Redesigning a nanobody against a Nostoc hydrolase-domain protein

A tryptophan on a helix, offering a broad aromatic surface, was the most distinctive residue of this site. It belonged to the target, an AB hydrolase-1 domain-containing protein from an unclassified Nostoc, and the binder was a nanobody (VHH) of 116 residues. All structures and binding effects described here were inferred by computation, not observed in experiments.

Target sequence, possibly a single domain of the protein: MQRKTFKTSDGAQLSYISAGRGKPIVLLHGWSQSAEQFKYQIPVFAEHYHAIAIDLRGHGESEKVSFGYRISRLSKDIQELIGALQLEKPHLLGHSMGCAIIWSYLDLFGLDEIDRLVLVDHPSGQPENGMQIALIH

Starting binder sequence: EVQLVESGGGLVQAGGSLRLFCAASGFTVSDNVMAWLRQAPGKRREWVALILMSGRTFYADSVKDRFTISRDNAKNTVSLQMNSLKPEDTAIYFCARFSSEYSPLWGQGTQVTVSS

A model of the two together, with the target as the first chain:
Amino acid sequence: MQRKTFKTSDGAQLSYISAGRGKPIVLLHGWSQSAEQFKYQIPVFAEHYHAIAIDLRGHGESEKVSFGYRISRLSKDIQELIGALQLEKPHLLGHSMGCAIIWSYLDLFGLDEIDRLVLVDHPSGQPENGMQIALIH
Amino acid sequence: EVQLVESGGGLVQAGGSLRLFCAASGFTVSDNVMAWLRQAPGKRREWVALILMSGRTFYADSVKDRFTISRDNAKNTVSLQMNSLKPEDTAIYFCARFSSEYSPLWGQGTQVTVSS
């Protein structure tokens, strides 16, 4: 696992965890959480994917900026992460507010640059009952 | 108390049309992301259509231009109009609610069978 950073277009320095190779999957944590929410899932995903777990602005190791906490900006941060890392057709996985960010992303930017969506209720070890994978494209 | 109930499935000839309905109780459909998914025998459940809270819609490539998702806020229902049906559209169709605040909610499904 490696921790890296990138800078957003509005000047925030954001941190993320990167592990594995192959098809990228971006992991979006819930409010008041961080990329560490996925610490048990990241090694499992990294066996077959390039797993990328972002610390959303104001969370974890990302800069604690005083601005940009609208869902639309958080969705833009995800688009900018995808661009900065040159990810091709990543999957998106979201938990709780991470799902809200995904829905906002779709509303703003559409689906053309995203492969599949994984929507998770419980970030422990494995997806729980009640979670469904929406396979797009 | 929260439920989704699908209806409108059945047997239809290839090239025909069918309209599925999803009745929601215990919540307001327009306050949620609503979806149709389907599962054919021996296959994984796949998404078919989404409608966002904004009303923006998305479709799987396999059904694009043939299927239309819509909602009726007065009746608190979501529907799926299916035109130009093909045998590969044969599946159990599920209505779903997705929300960041609640567990995903599923109906029991309705069978659609398209005969050649």
């Amino acid at each position: 696992m490696q921790r890296k950073t990138f800078k957003t277009s509005d000047g925030a320095q954001l941190s993320y965890i990167s592990a594995g190779r192959g098809k990228p999957i971006v992991l979006l944590h819930g409010w008041s959480q961080s990329a560490e929410q996925f610490k048990y899932q990241i090694p499992v995903f990294a066996e077959h994917y390039h797993a990328i777990a972002i610390d959303l602005r104001g969370h974890g190791e990302s800069e604690k900026v005083s601005f940009g906490y609208r869902i639309s900006r958080l969705s833009k941060d995800i688009q900018e992460l995808i661009g900065a890392l040159q990810l091709e057709k990543p999957h998106l996985l979201g938990h709780s507010m991470g799902c809200a960010i995904i829905w906002s992303y779709l509303d703003l930017f559409g689906l053309d640059e995203i492969d599949r969506l994984v929507l998770v209720d419980h970030p422990s070890g494995q997806p729980e009952n009640g979670m469904q994978i929406a396979l797009i494209h | 108390e929260v439920q989704l109930v699908e209806s409108g499935g059945g047997l239809v000839q290839a090239g025909g049309s069918l309209r599925l309905f999803c009745a929601a109780s215990g919540f307001t459909v327009s306050d949620n992301v609503m979806a149709w998914l389907r599962q054919a025998p021996g296959k994984r459940r796949e998404w078919v259509a989404l409608i966002l809270m904004s009303g923006r819609t998305f479709y799987a490539d396999s059904v694009k231009d043939r299927f239309t998702i819509s909602r009726d806020n007065a009746k608190n229902t979501v529907s799926l109009q299916m035109n130009s049906l093909k045998p590969e559209d044969t599946a159990i169709y599920f209505c779903a609610r997705f929300s960041s605040e609640y567990s995903p909610l599923w109906g029991q499904g309705t069978q659609v069978t398209v005969s050649s």

Residues were numbered sequentially along each chain, without an antibody numbering scheme. In the starting model, binder V33 in CDR1, L50 in CDR2 and F98 in CDR3 surrounded that tryptophan, target W103. CDR2 also covered the end of the helix around target L106 and D107, while CDR3 reached target L119 and D121 on a strand. The binder's framework W47 lay against target L135 and I136.

Each mutant was made from, and compared with, the parent sequence, meaning the best design up to that point. Replacements were carried forward only when the mutant improved on it.

Mutant 1. S103->P replaced a CDR3 serine that hydrogen-bonded to target D121. Predicted binding was far weaker than that of the parent sequence, and the mutant could not be placed reliably on the target. Proline cannot donate a hydrogen bond and restricts the backbone, which may have been costly with the rest of the loop as it then stood.

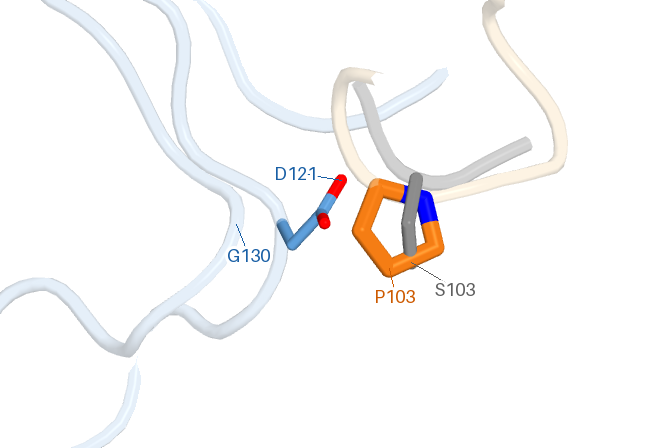
Binder S103->P is laid onto the parent's pose near target D121 and G130, with the old side chain gray, the new one orange and target residues blue. Only one of the repeated predictions is pictured each time, with dashes for its possible hydrogen bonds; some don't hold up in repeat predictions, and the text doesn't count them.

Mutant 2. S100->T added a methyl group to a CDR3 residue that rested against target A100. This binder outperformed the parent sequence in predicted binding and took its place. The threonine met both C99 and A100 of the target, so the extra carbon probably improved the fit of this version of the loop against the helix while preserving the hydroxyl.

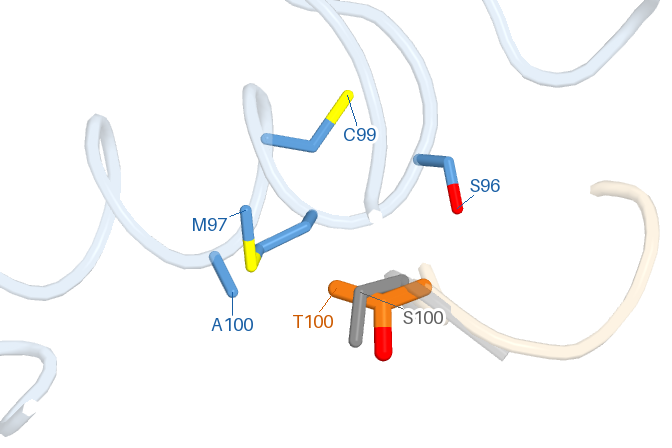
Binder S100->T is shown with target S96, M97, C99 and A100.

Mutant 3. S54->K put lysine in place of a CDR2 serine that hydrogen-bonded to target D107. The result was modelled as a far looser binder than the parent sequence, with no dependable placement. Lysine beside aspartate might have been expected to form a salt bridge, but opposite charge was apparently not enough, and no contacts were available to explain the loss.

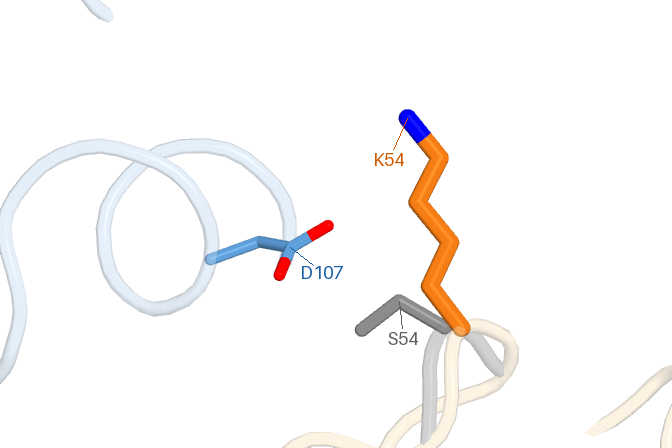
Binder S54->K is overlaid on the parent's pose beside target D107.

Mutant 4. L50->V + R56->L + F58->P + T100->S altered CDR2 and CDR3. Binder L50 had touched target W103, and binder R56 had hydrogen-bonded to the backbone of target L106 and D107. Binder F58 had covered target L106, G110 and L111, while binder T100 met target C99 and A100. Against the target, the mutant was predicted to perform far worse than the parent sequence. It sat differently: the valine still met target W103, but the leucine lay on L111, the serine moved to I71, and the proline only grazed W103, L135 and H137. Losing the arginine's hydrogen bonds and the aromatic ring plausibly loosened CDR2, though no single replacement could be blamed.

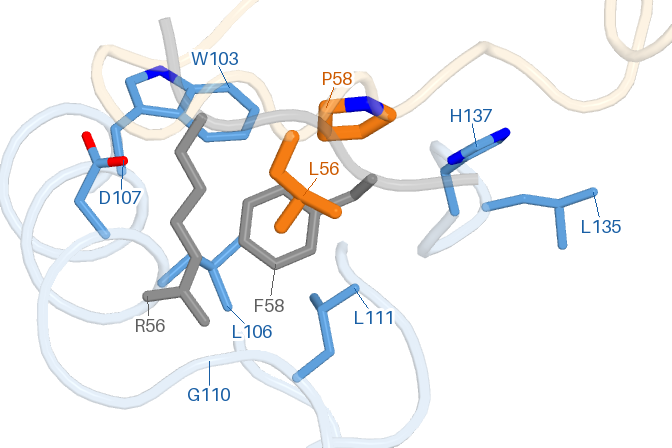
Binder R56->L + F58->P is shown with target W103, L106, D107, G110, L111, L135 and H137.

Mutant 5. S103->H changed the CDR3 serine, which by now only brushed target D121. According to the structural model, the replacement greatly decreased binding relative to the parent sequence, and no convincing complex emerged. The ring may have been too bulky for this part of the loop, since losing so light a contact hardly explained the drop.

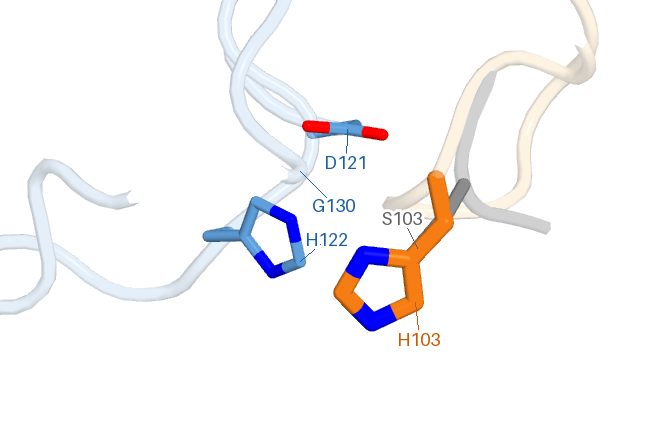
Binder S103->H is laid onto the parent's pose near target D121, H122 and G130.

Mutant 6. L52->Y + F98->V + Y102->W + P104->D spanned CDR2 and CDR3. Binder L52 had lain against target W103, L106 and D107, and binder F98 against W103. Binder Y102 had skimmed target D121, while binder P104 had no lasting contact. Computed binding was much weaker than that of the parent sequence, and the mutant's position was uncertain. Disturbed packing around the target tryptophan and a new negative charge near target D121 were both possible causes, but they could not be separated.

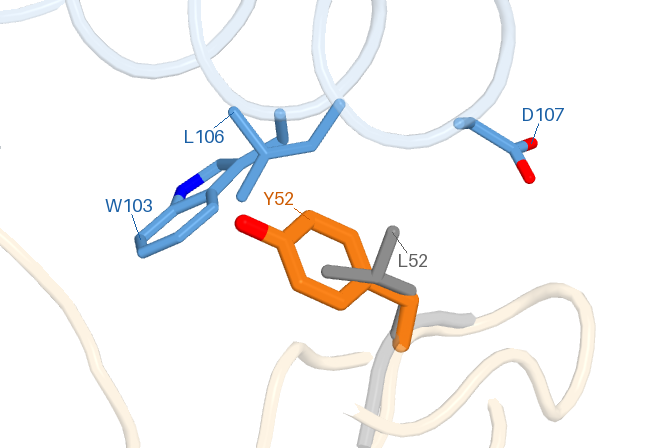
Binder L52->Y is overlaid on the parent's pose with target W103, L106 and D107.

Mutant 7. E101->F exchanged a CDR3 glutamate that had no stable target contact for an aromatic residue. The mutant was predicted to outperform the parent sequence and was carried forward, with T100 retained. The phenylalanine made no stable contact either, so the contacts did not explain the gain. Removing a charge near a largely hydrophobic surface may have helped.

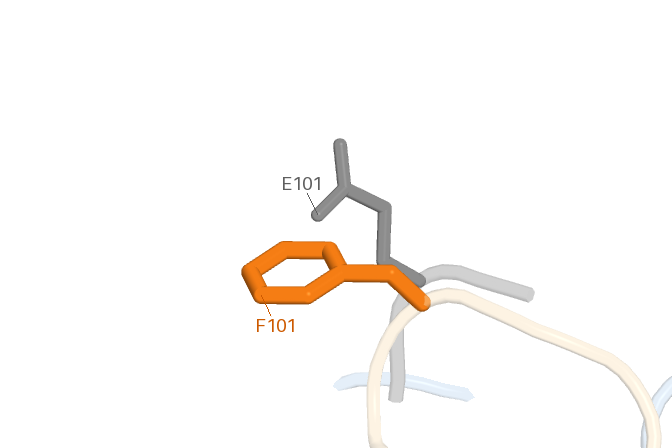
Binder E101->F is shown with no target residue close enough to be drawn.

Mutant 8. V33->L + L52->F + S54->T + F98->L involved all three CDRs. On the target, the valine had touched W103, the leucine L106 and D107, and the phenylalanine W103 and L119, while the serine had hydrogen-bonded to D107. The resulting binder was expected to be far looser than the parent sequence, and it found no well-defined position. Although each replacement was chemically mild, together they probably reshaped too much of the surface that fitted the helix.

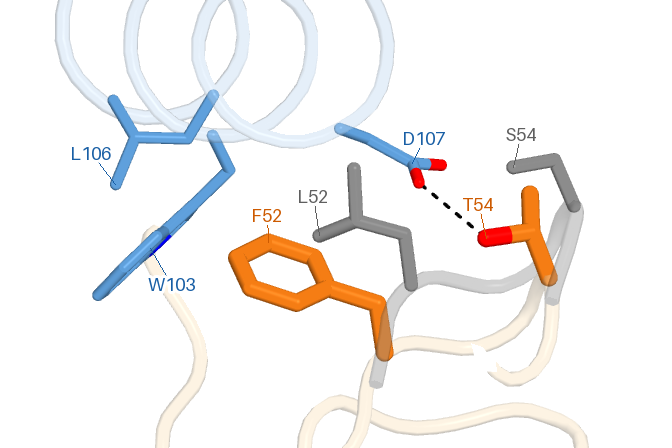
Binder L52->F + S54->T is shown with target W103, L106 and D107.

Mutant 9. F98->L + S99->P + S103->P + P104->M rewrote much of CDR3. Binder F98 had contacted target W103 and L119, and binder S99 had no steady partner. Binder S103 had leaned on and hydrogen-bonded to target D121, which binder P104 scarcely reached. The mutant performed better than the parent sequence in the predictions, and all four replacements were kept. Binder L98 still met target W103, while binder P99 settled against target C99 and L119 and made a backbone hydrogen bond to W103. Binder P103 only grazed target D121, but the backbone of binder M104 now hydrogen-bonded to it. Elsewhere, binder L52 gained contact with target W103 as binder L50 lost its packing there, and binder F101 reached target M97. The loop seemed to have rearranged as a unit, which could explain why S103->P was acceptable here but not alone.

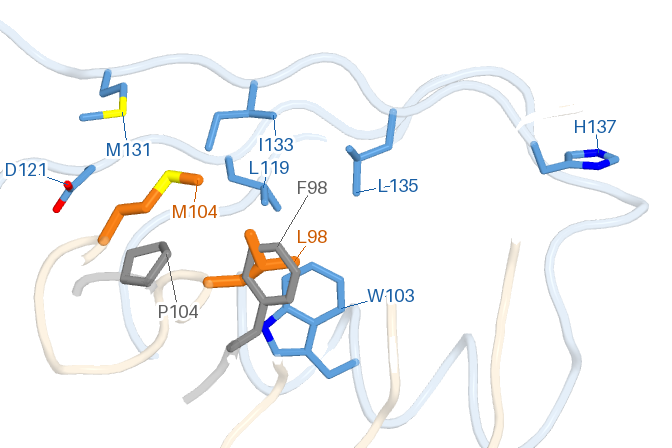
Binder F98->L + P104->M is shown with target W103, L119, D121, M131, I133, L135 and H137.

Mutant 10. S54->D + L98->M + P103->W + M104->W changed CDR2 and CDR3. Binder S54 had hydrogen-bonded to target D107, and binder L98 had touched target W103. At target D121, the proline had made a glancing contact and the methionine a backbone hydrogen bond. In the model, these replacements sharply decreased binding compared with the parent sequence and left no trustworthy arrangement. Repulsion between the aspartates or crowding by the new tryptophans could have contributed.

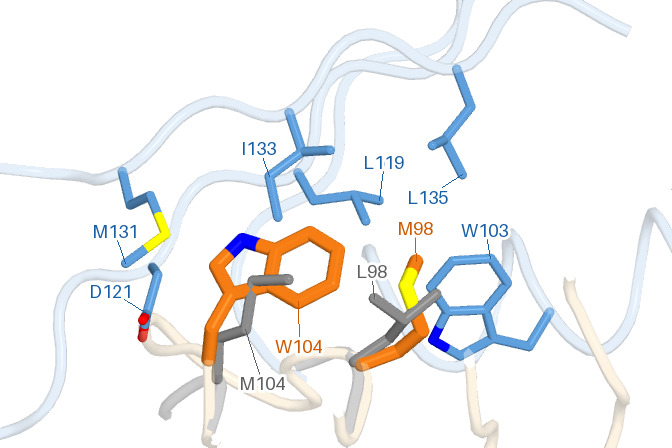
Binder M104->W + L98->M is laid onto the parent's pose with target W103, L119, D121, M131, I133 and L135.

Mutant 11. S54->R replaced the CDR2 serine that hydrogen-bonded to target D107. Predicted binding was on par with that of the parent sequence, so serine stayed. The arginine only brushed D107, and binder P99 gained contact with target D121. The serine's hydrogen bond thus appeared dispensable in this background. Why arginine was tolerated when lysine had not been was unclear, although the two were tried with different CDR3 loops.

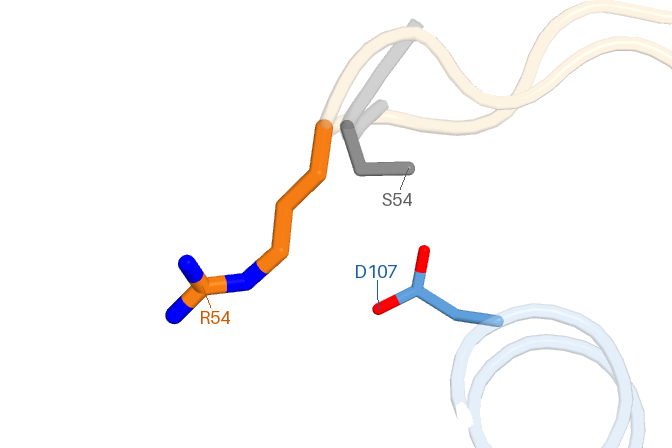
Binder S54->R is shown beside target D107.

Mutant 12. L50->Y + F58->Y + L98->E + F101->V replaced four hydrophobic residues in CDR2 and CDR3. Binder L98 had rested on target W103, which binder L50 touched only lightly. Binder F58 had covered target L106, G110 and L111, and binder F101 had met target M97. This mutant was predicted to underperform the parent sequence by a wide margin and could not be positioned with confidence. Burying a glutamate against the tryptophan was a plausible cost, but it was not tested alone.

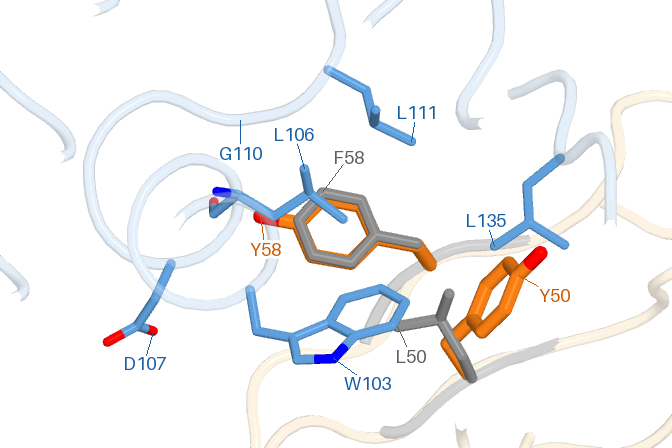
Binder F58->Y + L50->Y is overlaid on the parent's pose with target W103, L106, D107, G110, L111 and L135.

Mutant 13. L52->F enlarged the CDR2 residue nestled among target W103, L106 and D107. The result was computed to be a much looser binder than the parent sequence. The phenylalanine kept the same partners, and binder T100 gained contact with target A100. However, target L106 lost both its backbone hydrogen bond from binder R56 and its contact with binder F58. The larger ring probably held those neighbours away from the end of the helix.

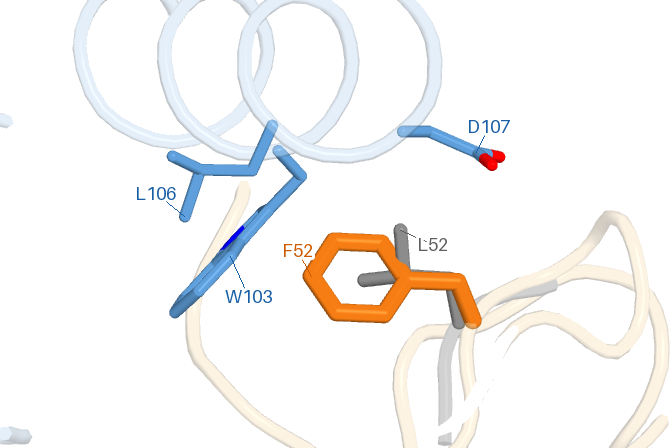
Binder L52->F is shown with target W103, L106 and D107.

Mutant 14. F101->Y added a hydroxyl to the CDR3 ring that lay on target M97. Against the target, the mutant was predicted to perform on par with the parent sequence, which was retained. The tyrosine touched target M97 and A100, and binder P99 reached target D121. Binder T100 also met target A100 and hydrogen-bonded to target W103. These additions brought no clear benefit, suggesting that either aromatic ring served.

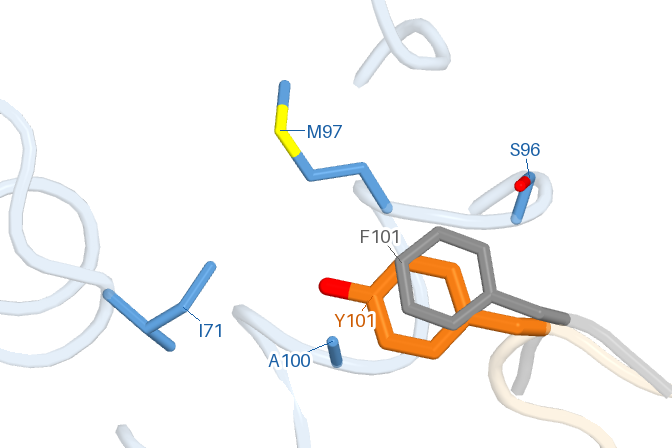
Binder F101->Y is shown with target I71, S96, M97 and A100.

Mutant 15. T100->S restored the original CDR3 serine, where threonine now only skimmed target S96, C99 and W103. According to the structural model, binding was essentially unaffected, and the parent sequence stood. The serine made similarly faint contacts with those residues and with target A100. The methyl group had probably become less important once the loop was remodelled.

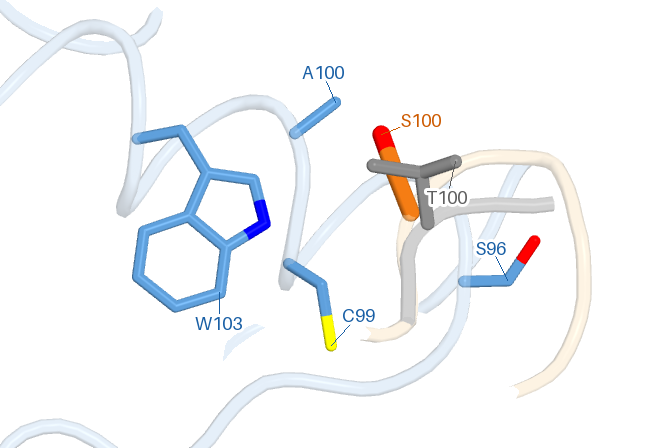
Binder T100->S is shown with target S96, C99, A100 and W103.

The best design overall was mutant 9, which differed from the start by F98->L + S99->P + S100->T + E101->F + S103->P + P104->M, all in CDR3. It was predicted to bind far better than the starting design, and its interface was modelled with confidence.

Final binder sequence: EVQLVESGGGLVQAGGSLRLFCAASGFTVSDNVMAWLRQAPGKRREWVALILMSGRTFYADSVKDRFTISRDNAKNTVSLQMNSLKPEDTAIYFCARLPTFYPMLWGQGTQVTVSS

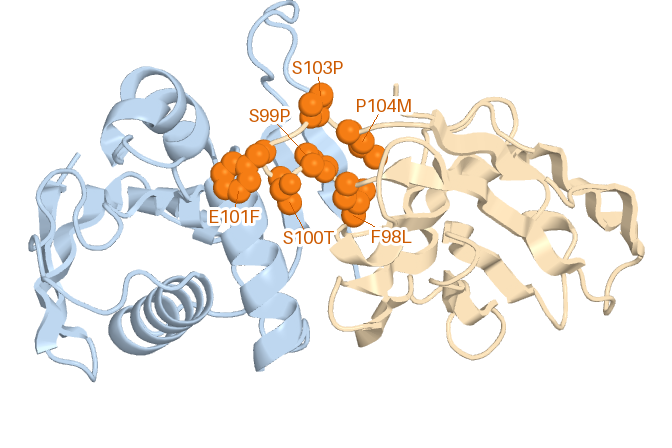
The whole final complex is shown with the target pale blue, the binder pale orange and the side chains that differ from the start as orange spheres.

The predictions favored a close hydrophobic fit around target W103, supplied by the aliphatic binder residues V33, L52 and L98. At the end of the helix they favored the original CDR2, with R56 hydrogen-bonding to the target backbone and the ring of F58 covering target L106, G110 and L111. Binder S54 hydrogen-bonded to target D107, though arginine could stand in for it, and the aromatic framework residue W47 covered target L135, I136 and H137. The roles of binder positions 33, 47, 56, 58 and 98 were inferred mainly from contacts, since none was changed alone.

In CDR3, the predictions favored P99 against target C99 and L119 and the backbone of M104 at target D121, both gained within a joint change. They also favored an aromatic residue at binder position 101, near target M97, and accepted either threonine or serine at binder position 100 in the final loop. They disfavored an aromatic ring at binder position 52 and, in the earlier backgrounds, lysine at 54 and a lone histidine or proline replacement at 103. Every mutant that changed CDR2 and CDR3 together was predicted to bind far worse, so the favored course was to preserve the fit of CDR2 while reshaping CDR3.